# Fitting a nanobody to a helical surface of a SiaC family protein

The site on this SiaC family regulatory phosphoprotein domain-containing protein from Bacteroidota poses a problem of mixed chemistry. Its helices present aliphatic side chains alongside serines, a glutamine and a lysine, so a binder must cover nonpolar surface without stranding polar groups away from water.

Target sequence: MENINRIEAADCPKINFDKKSKIFRITGNSYPENCETIYEPIKQFIENYNINENKMLNLEFQFNLINSTSIVYIAQIIMKIAELAQKGLQVSIKWIYDLNDEELLDLGKKLSSISNLPFEYVGIEEEK

Starting nanobody (VHH): EVQLVESGGGLVQAGGSLRLSCVASGIDFDLALMAWYRQPPGNERDWVATIFFTFPRYADSVKGRFTVSRDNAKNTLYLQMNSLEPEDTATYYCWDNENRIWGQGTLVTVSS

All structures and binding effects here are computed rather than measured, and may be mistaken. Numbering is sequential along each chain, not by an antibody scheme. Each mutant is made from and compared with the incumbent, the best design so far. Mutations always refer to the binder.

## M34L + F53L

This mutant brings a large predicted gain and becomes the incumbent. In CDR2, Phe53 lies against the target's Ile71 and Val72, whereas the smaller Leu53 keeps only Val72. Position 34, in CDR1, makes no lasting target contact as either residue. The contacts do not explain the gain, which could come from either mutation.

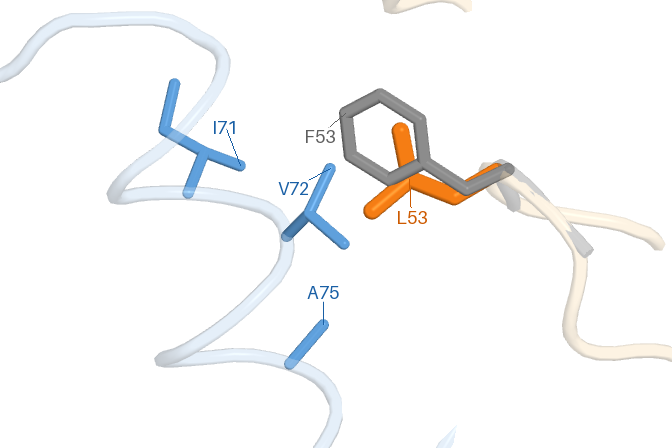
F53L near target Ile71, Val72 and Ala75, with the old side chain gray, the new one orange and target residues blue. Throughout, dashed lines are the polar contacts of just the one model drawn; some don't hold up in repeat predictions, and the text doesn't count them.

## L31I + F55L

Predicted affinity decreases sharply, and the incumbent stays. Ile31 keeps the backbone hydrogen bond that Leu31 makes to target Lys110. Phe55 covers the target's Ala75, Gln76 and Met79, while Leu55 holds Met79, gives up the other two and reaches Ile114. Reduced coverage of that helix may contribute, although the two mutations are not separated.

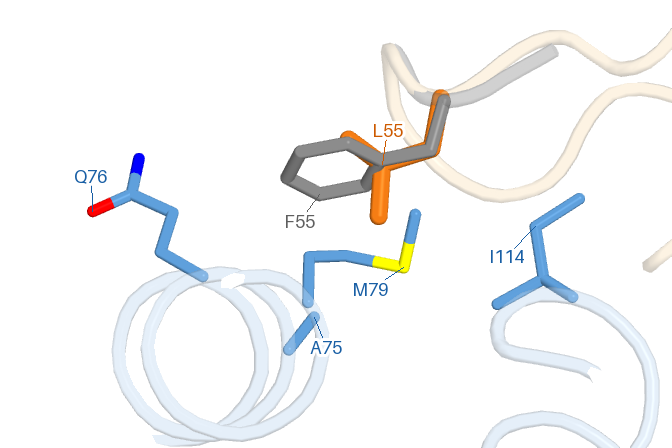
F55L with target Ala75, Gln76, Met79 and Ile114.

## I51T + F52E

This pair is expected to hurt badly and is dropped. The incumbent's Phe52 rests among target Leu107, Lys110, Leu111 and Ile114, while Ile51 only grazes Ile114. The mutant cannot be placed reliably, so its contacts are unknown. A carboxylate would plausibly be costly in this largely nonpolar spot, even with a lysine nearby.

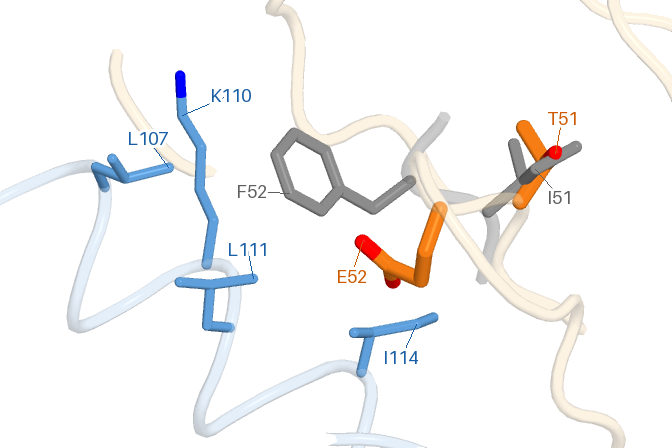
F52E and I51T laid onto the incumbent's pose, with target Leu107, Lys110, Leu111 and Ile114.

## A32N + F52L

The mutant comes out far behind in the prediction. Ala32 of the binder only brushes target Lys110, whereas Phe52 is well embedded, and no dependable complex emerges once both are replaced. Leucine preserves the hydrophobic character of position 52, so the ring's size and flat shape may also matter, unless Asn32 is responsible.

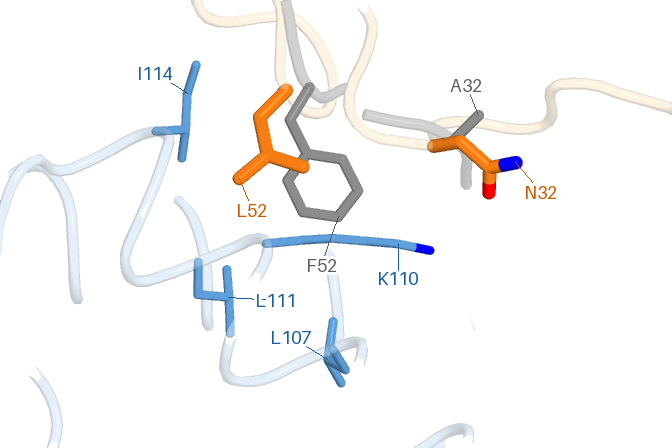
F52L and A32N superimposed on the incumbent's pose, with target Leu107, Lys110, Leu111 and Ile114.

## L31F + R57K

Together these mutations are predicted to be harmless but no improvement, so neither is kept. Phe31 retains the backbone hydrogen bond to target Lys110 and adds contact with Ser68 and Ile71. Like Arg57, Lys57 donates a hydrogen bond to the backbone of target Ser113, but it trades packing against Ile114 and Asn116 for a hydrogen bond to Asn116. The effects may offset each other, or both may be small.

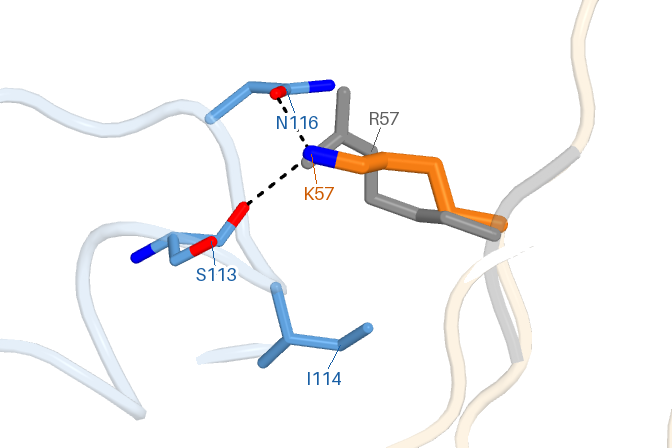
R57K with target Ser113, Ile114 and Asn116.

## L31V + L33F + T50L + P56T

The result is a large predicted loss. In the incumbent, Leu31 and Leu33 engage target Lys110, Thr50 sits against Ile114, and Pro56 lies at the fringe of that same isoleucine. The mutant's binding mode is uncertain. Larger side chains at 33 and 50 could crowd the helix, but any of the four mutations may contribute.

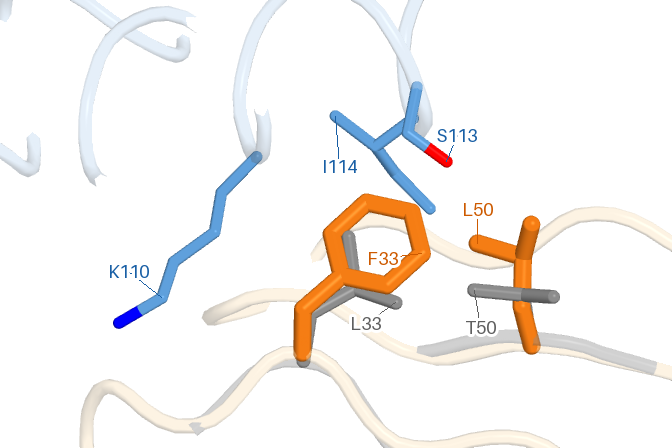
L33F and T50L laid onto the incumbent's pose, with target Lys110, Ser113 and Ile114.

## L33I + F55V

This combination is predicted to be very harmful and is set aside. It alters Leu33, which leans on target Lys110, and removes the ring that spans the target's Ala75, Gln76 and Met79. Both replacements are nonpolar and β-branched, which suggests a problem of shape, but without a trustworthy model of the complex neither can be singled out.

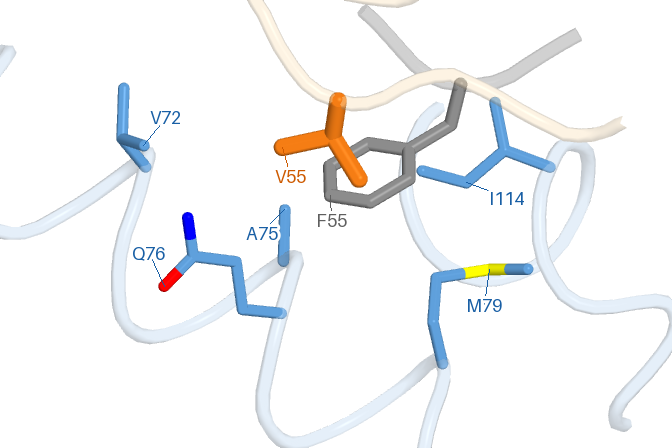
F55V with target Val72, Ala75, Gln76, Met79 and Ile114.

## L31V + F52G + F55H + R57H

Predicted affinity decreases steeply, and the mutant finds no well-defined placement. Gly52 has no side chain to lay against target Leu107 and Leu111, and His55 brings a polar ring toward Met79. His57 is shorter than the arginine that reaches the target's Ser113 backbone. These could all outweigh Val31, which retains the main-chain atoms used to bond to target Lys110.

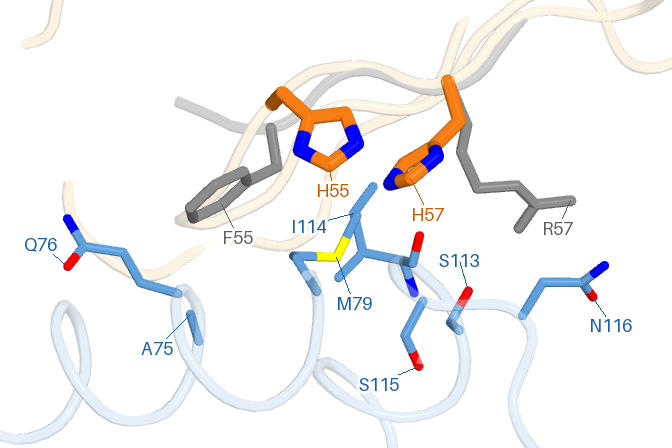
F55H and R57H laid onto the incumbent's pose, with target Ala75, Gln76, Met79 and Ser113 through Asn116.

## L33N + F52L

A large predicted loss leaves the incumbent in place. Leu33 and Phe52 both lie along target Lys110, whose methylene chain offers a nonpolar surface that an amide would suit less well. The new contacts cannot be assigned with confidence. Leu52 has now fared poorly with two different partners, which strengthens the case for the ring without proving it.

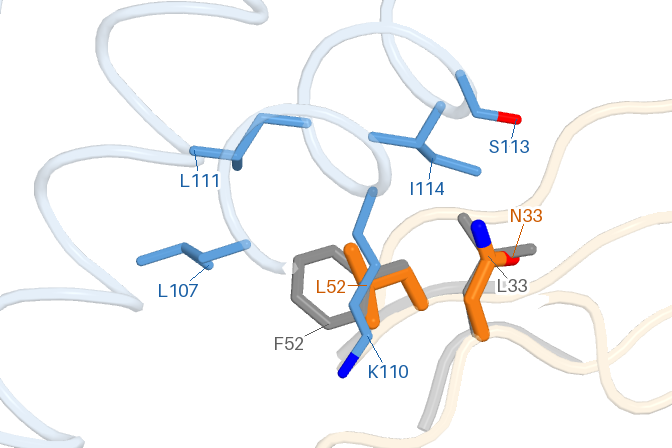
F52L and L33N superimposed on the incumbent's pose, with target Leu107, Lys110, Leu111, Ser113 and Ile114.

## L31Y + L33F + T50R + L53F

The mutant falls far behind in the prediction and yields no reliable complex. All four side chains grow: 31 and 33 by target Lys110, 50 by Ile114, and 53 by Val72. Crowding is a reasonable guess, and Arg50 would also put a charge beside the isoleucine. Phe53 is accommodated in the starting design, so it is an unlikely sole cause.

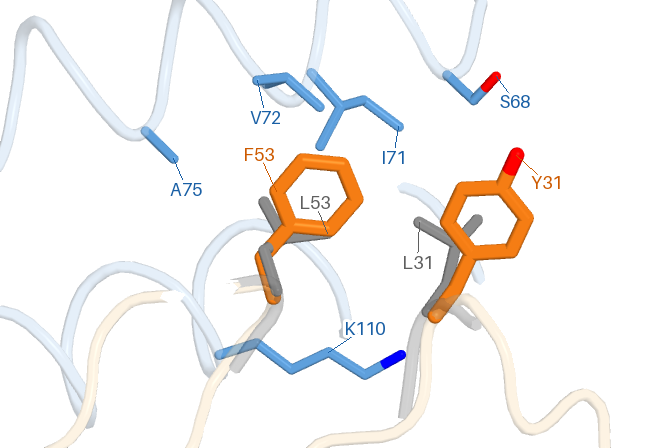
L31Y and L53F laid onto the incumbent's pose, with target Ser68, Ile71, Val72, Ala75 and Lys110.

## P56T + N97D

Predicted affinity increases, and this mutant takes over as incumbent. Thr56 is as marginal to target Ile114 as Pro56 is, and CDR3 position 97 has no persistent contact before or after. The one addition is that binder Phe55 now also reaches Ile114. Removing the proline may let CDR2 settle differently, though Asp97 could equally be responsible. The earlier loss involving P56T evidently depends on its companions.

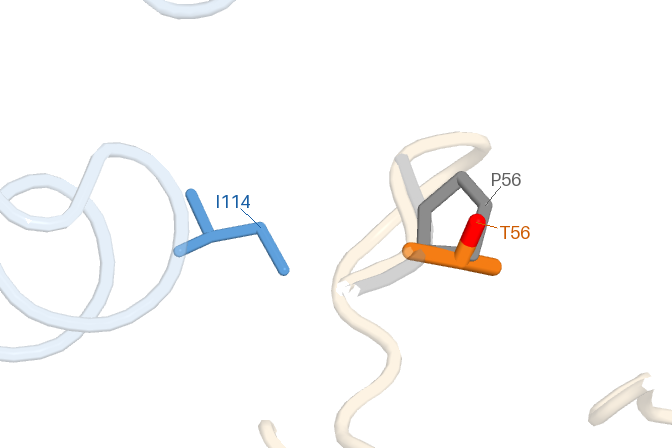
P56T beside target Ile114.

## L53M + F55N

These mutations are expected to hurt considerably and are not adopted. Met53 adds target Ile71 to the Val72 contact of Leu53, and binder Phe52 also gains Ile71. Asn55 keeps the target's Met79 and Ile114 but loses Ala75 and Gln76. A polar amide against nonpolar side chains is the likelier liability, and the added contacts do not compensate.

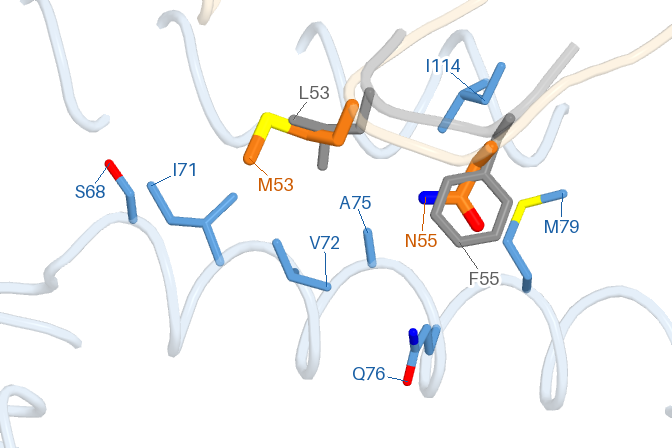
F55N and L53M with target Ser68, Ile71, Val72, Ala75, Gln76, Met79 and Ile114.

## A32W + R57V

The pair produces a large predicted loss, with no convincing binding geometry. Valine cannot supply the side-chain hydrogen bond that Arg57 makes to the backbone of target Ser113, and it has less reach toward Asn116. Trp32 also adds considerable bulk where alanine just skims target Lys110. Either change could account for the result.

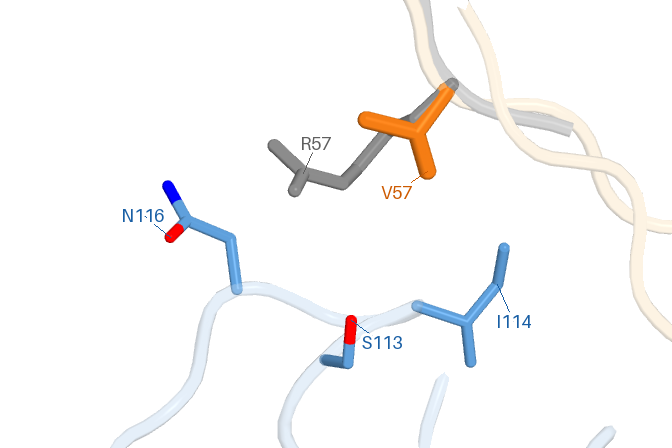
R57V with target Ser113, Ile114 and Asn116.

## L31N + L33V + L53M + F55V

This mutant comes out ahead in the prediction and replaces the incumbent. Asn31 preserves the backbone hydrogen bond to target Lys110, and Val33 still lies against that lysine. Met53 covers target Ile71 as well as Val72, while Val55 gives up Gln76 but keeps Ala75, Met79 and Ile114. Unchanged binder residues gain too: Phe52 reaches Ile71, and Arg57 adds Met79 and a hydrogen bond to the Ile114 backbone.

Smaller side chains may let the loops seat more closely. L53M and F55V each appear in an earlier predicted loss, so their value seems to depend on their neighbors.

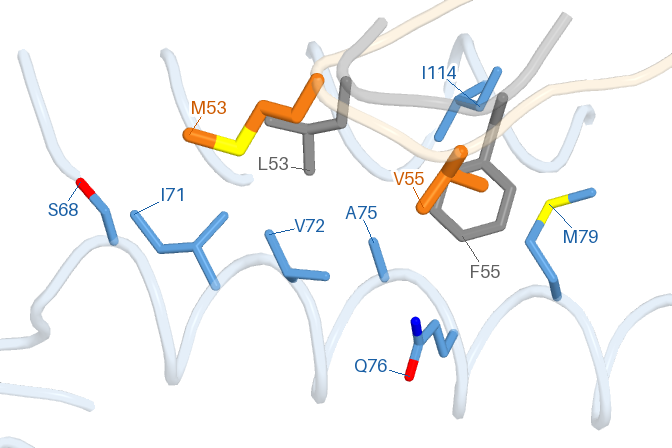
F55V and L53M with target Ser68, Ile71, Val72, Ala75, Gln76, Met79 and Ile114.

## N31Y + F52D + R57Y + E98M

The combination is predicted to be severely harmful, and its placement is unresolved. Asp52 puts a charge where the ring meets target Ile71, Leu107, Leu111 and Ile114, and Tyr57 is unlikely to reproduce arginine's bonds to the Ser113 and Ile114 backbone. Asn31 and Glu98, both next to target Lys110, change as well, so the cause cannot be narrowed down.

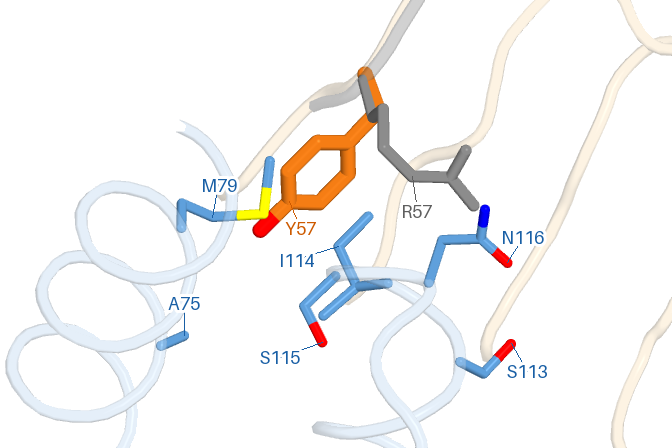
R57Y laid onto the incumbent's pose, with target Ala75, Met79 and Ser113 through Asn116.

## N31Y + V33Q + T56P + R57S

Predicted affinity decreases greatly, and the incumbent stands. Tyr31 and Gln33 enlarge the two CDR1 residues at target Lys110, and Pro56 restores a rigid residue near Met79 and Ile114. Ser57 is probably too short to replace arginine's packing and hydrogen bonds. The model gives no dependable contacts with which to test these explanations.

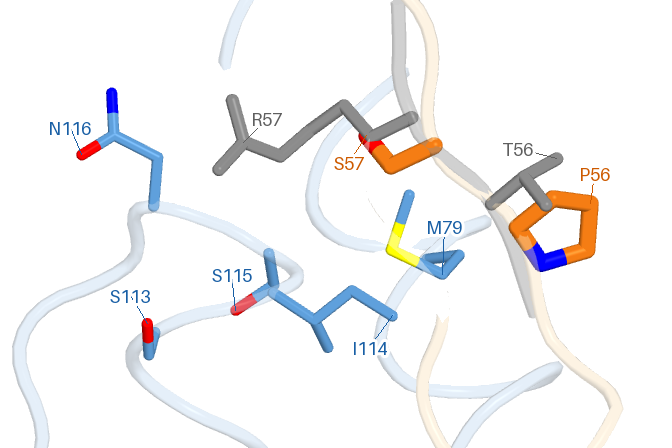
R57S and T56P with target Met79 and Ser113 through Asn116.

## What the target wants from a binder

The best design carries L31N + L33V + M34L + F53M + F55V + P56T + N97D. It shows a large predicted gain over the start, and its interface is modelled with confidence.

Final sequence: EVQLVESGGGLVQAGGSLRLSCVASGIDFDNAVLAWYRQPPGNERDWVATIFMTVTRYADSVKGRFTVSRDNAKNTLYLQMNSLEPEDTATYYCWDDENRIWGQGTLVTVSS

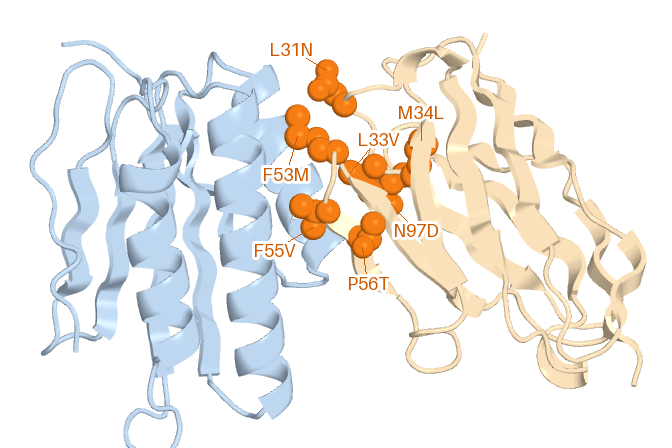
The whole final complex, with the target pale blue, the binder pale orange and side chains that differ from the start as orange spheres.

The predictions favor an interface carried by CDR2. Binder Phe52 lies at its center, against target Ile71, Leu107, Lys110, Leu111 and Ile114. Every mutant replacing that ring is predicted to lose heavily, although none changes it alone. Around it, the models favor a flexible nonpolar residue at 53 for target Ile71 and Val72, and a nonpolar one at 55 that covers Ala75 as well as Met79. Phenylalanine or, with suitable neighbors, valine serves at 55. The small Thr50 remains against target Ile114.

At the polar edge, the predictions favor a long, positively charged donor at binder position 57 for the target backbone at Ser113 and Ile114. Arginine fills this role, and lysine appears tolerable. Target Lys110 takes a backbone hydrogen bond from position 31, which accepts varied side chains, and packs against Val33 and Glu98. In the final model, binder Asp97 also hydrogen-bonds to target Ser113.

The predictions disfavor charged or smaller residues at 52, polar ones at 33 and 55, extra bulk at 33 and 50, and uncharged replacements at 57. Because these trends all come from combined mutations, each substitution is best judged together with its neighbors.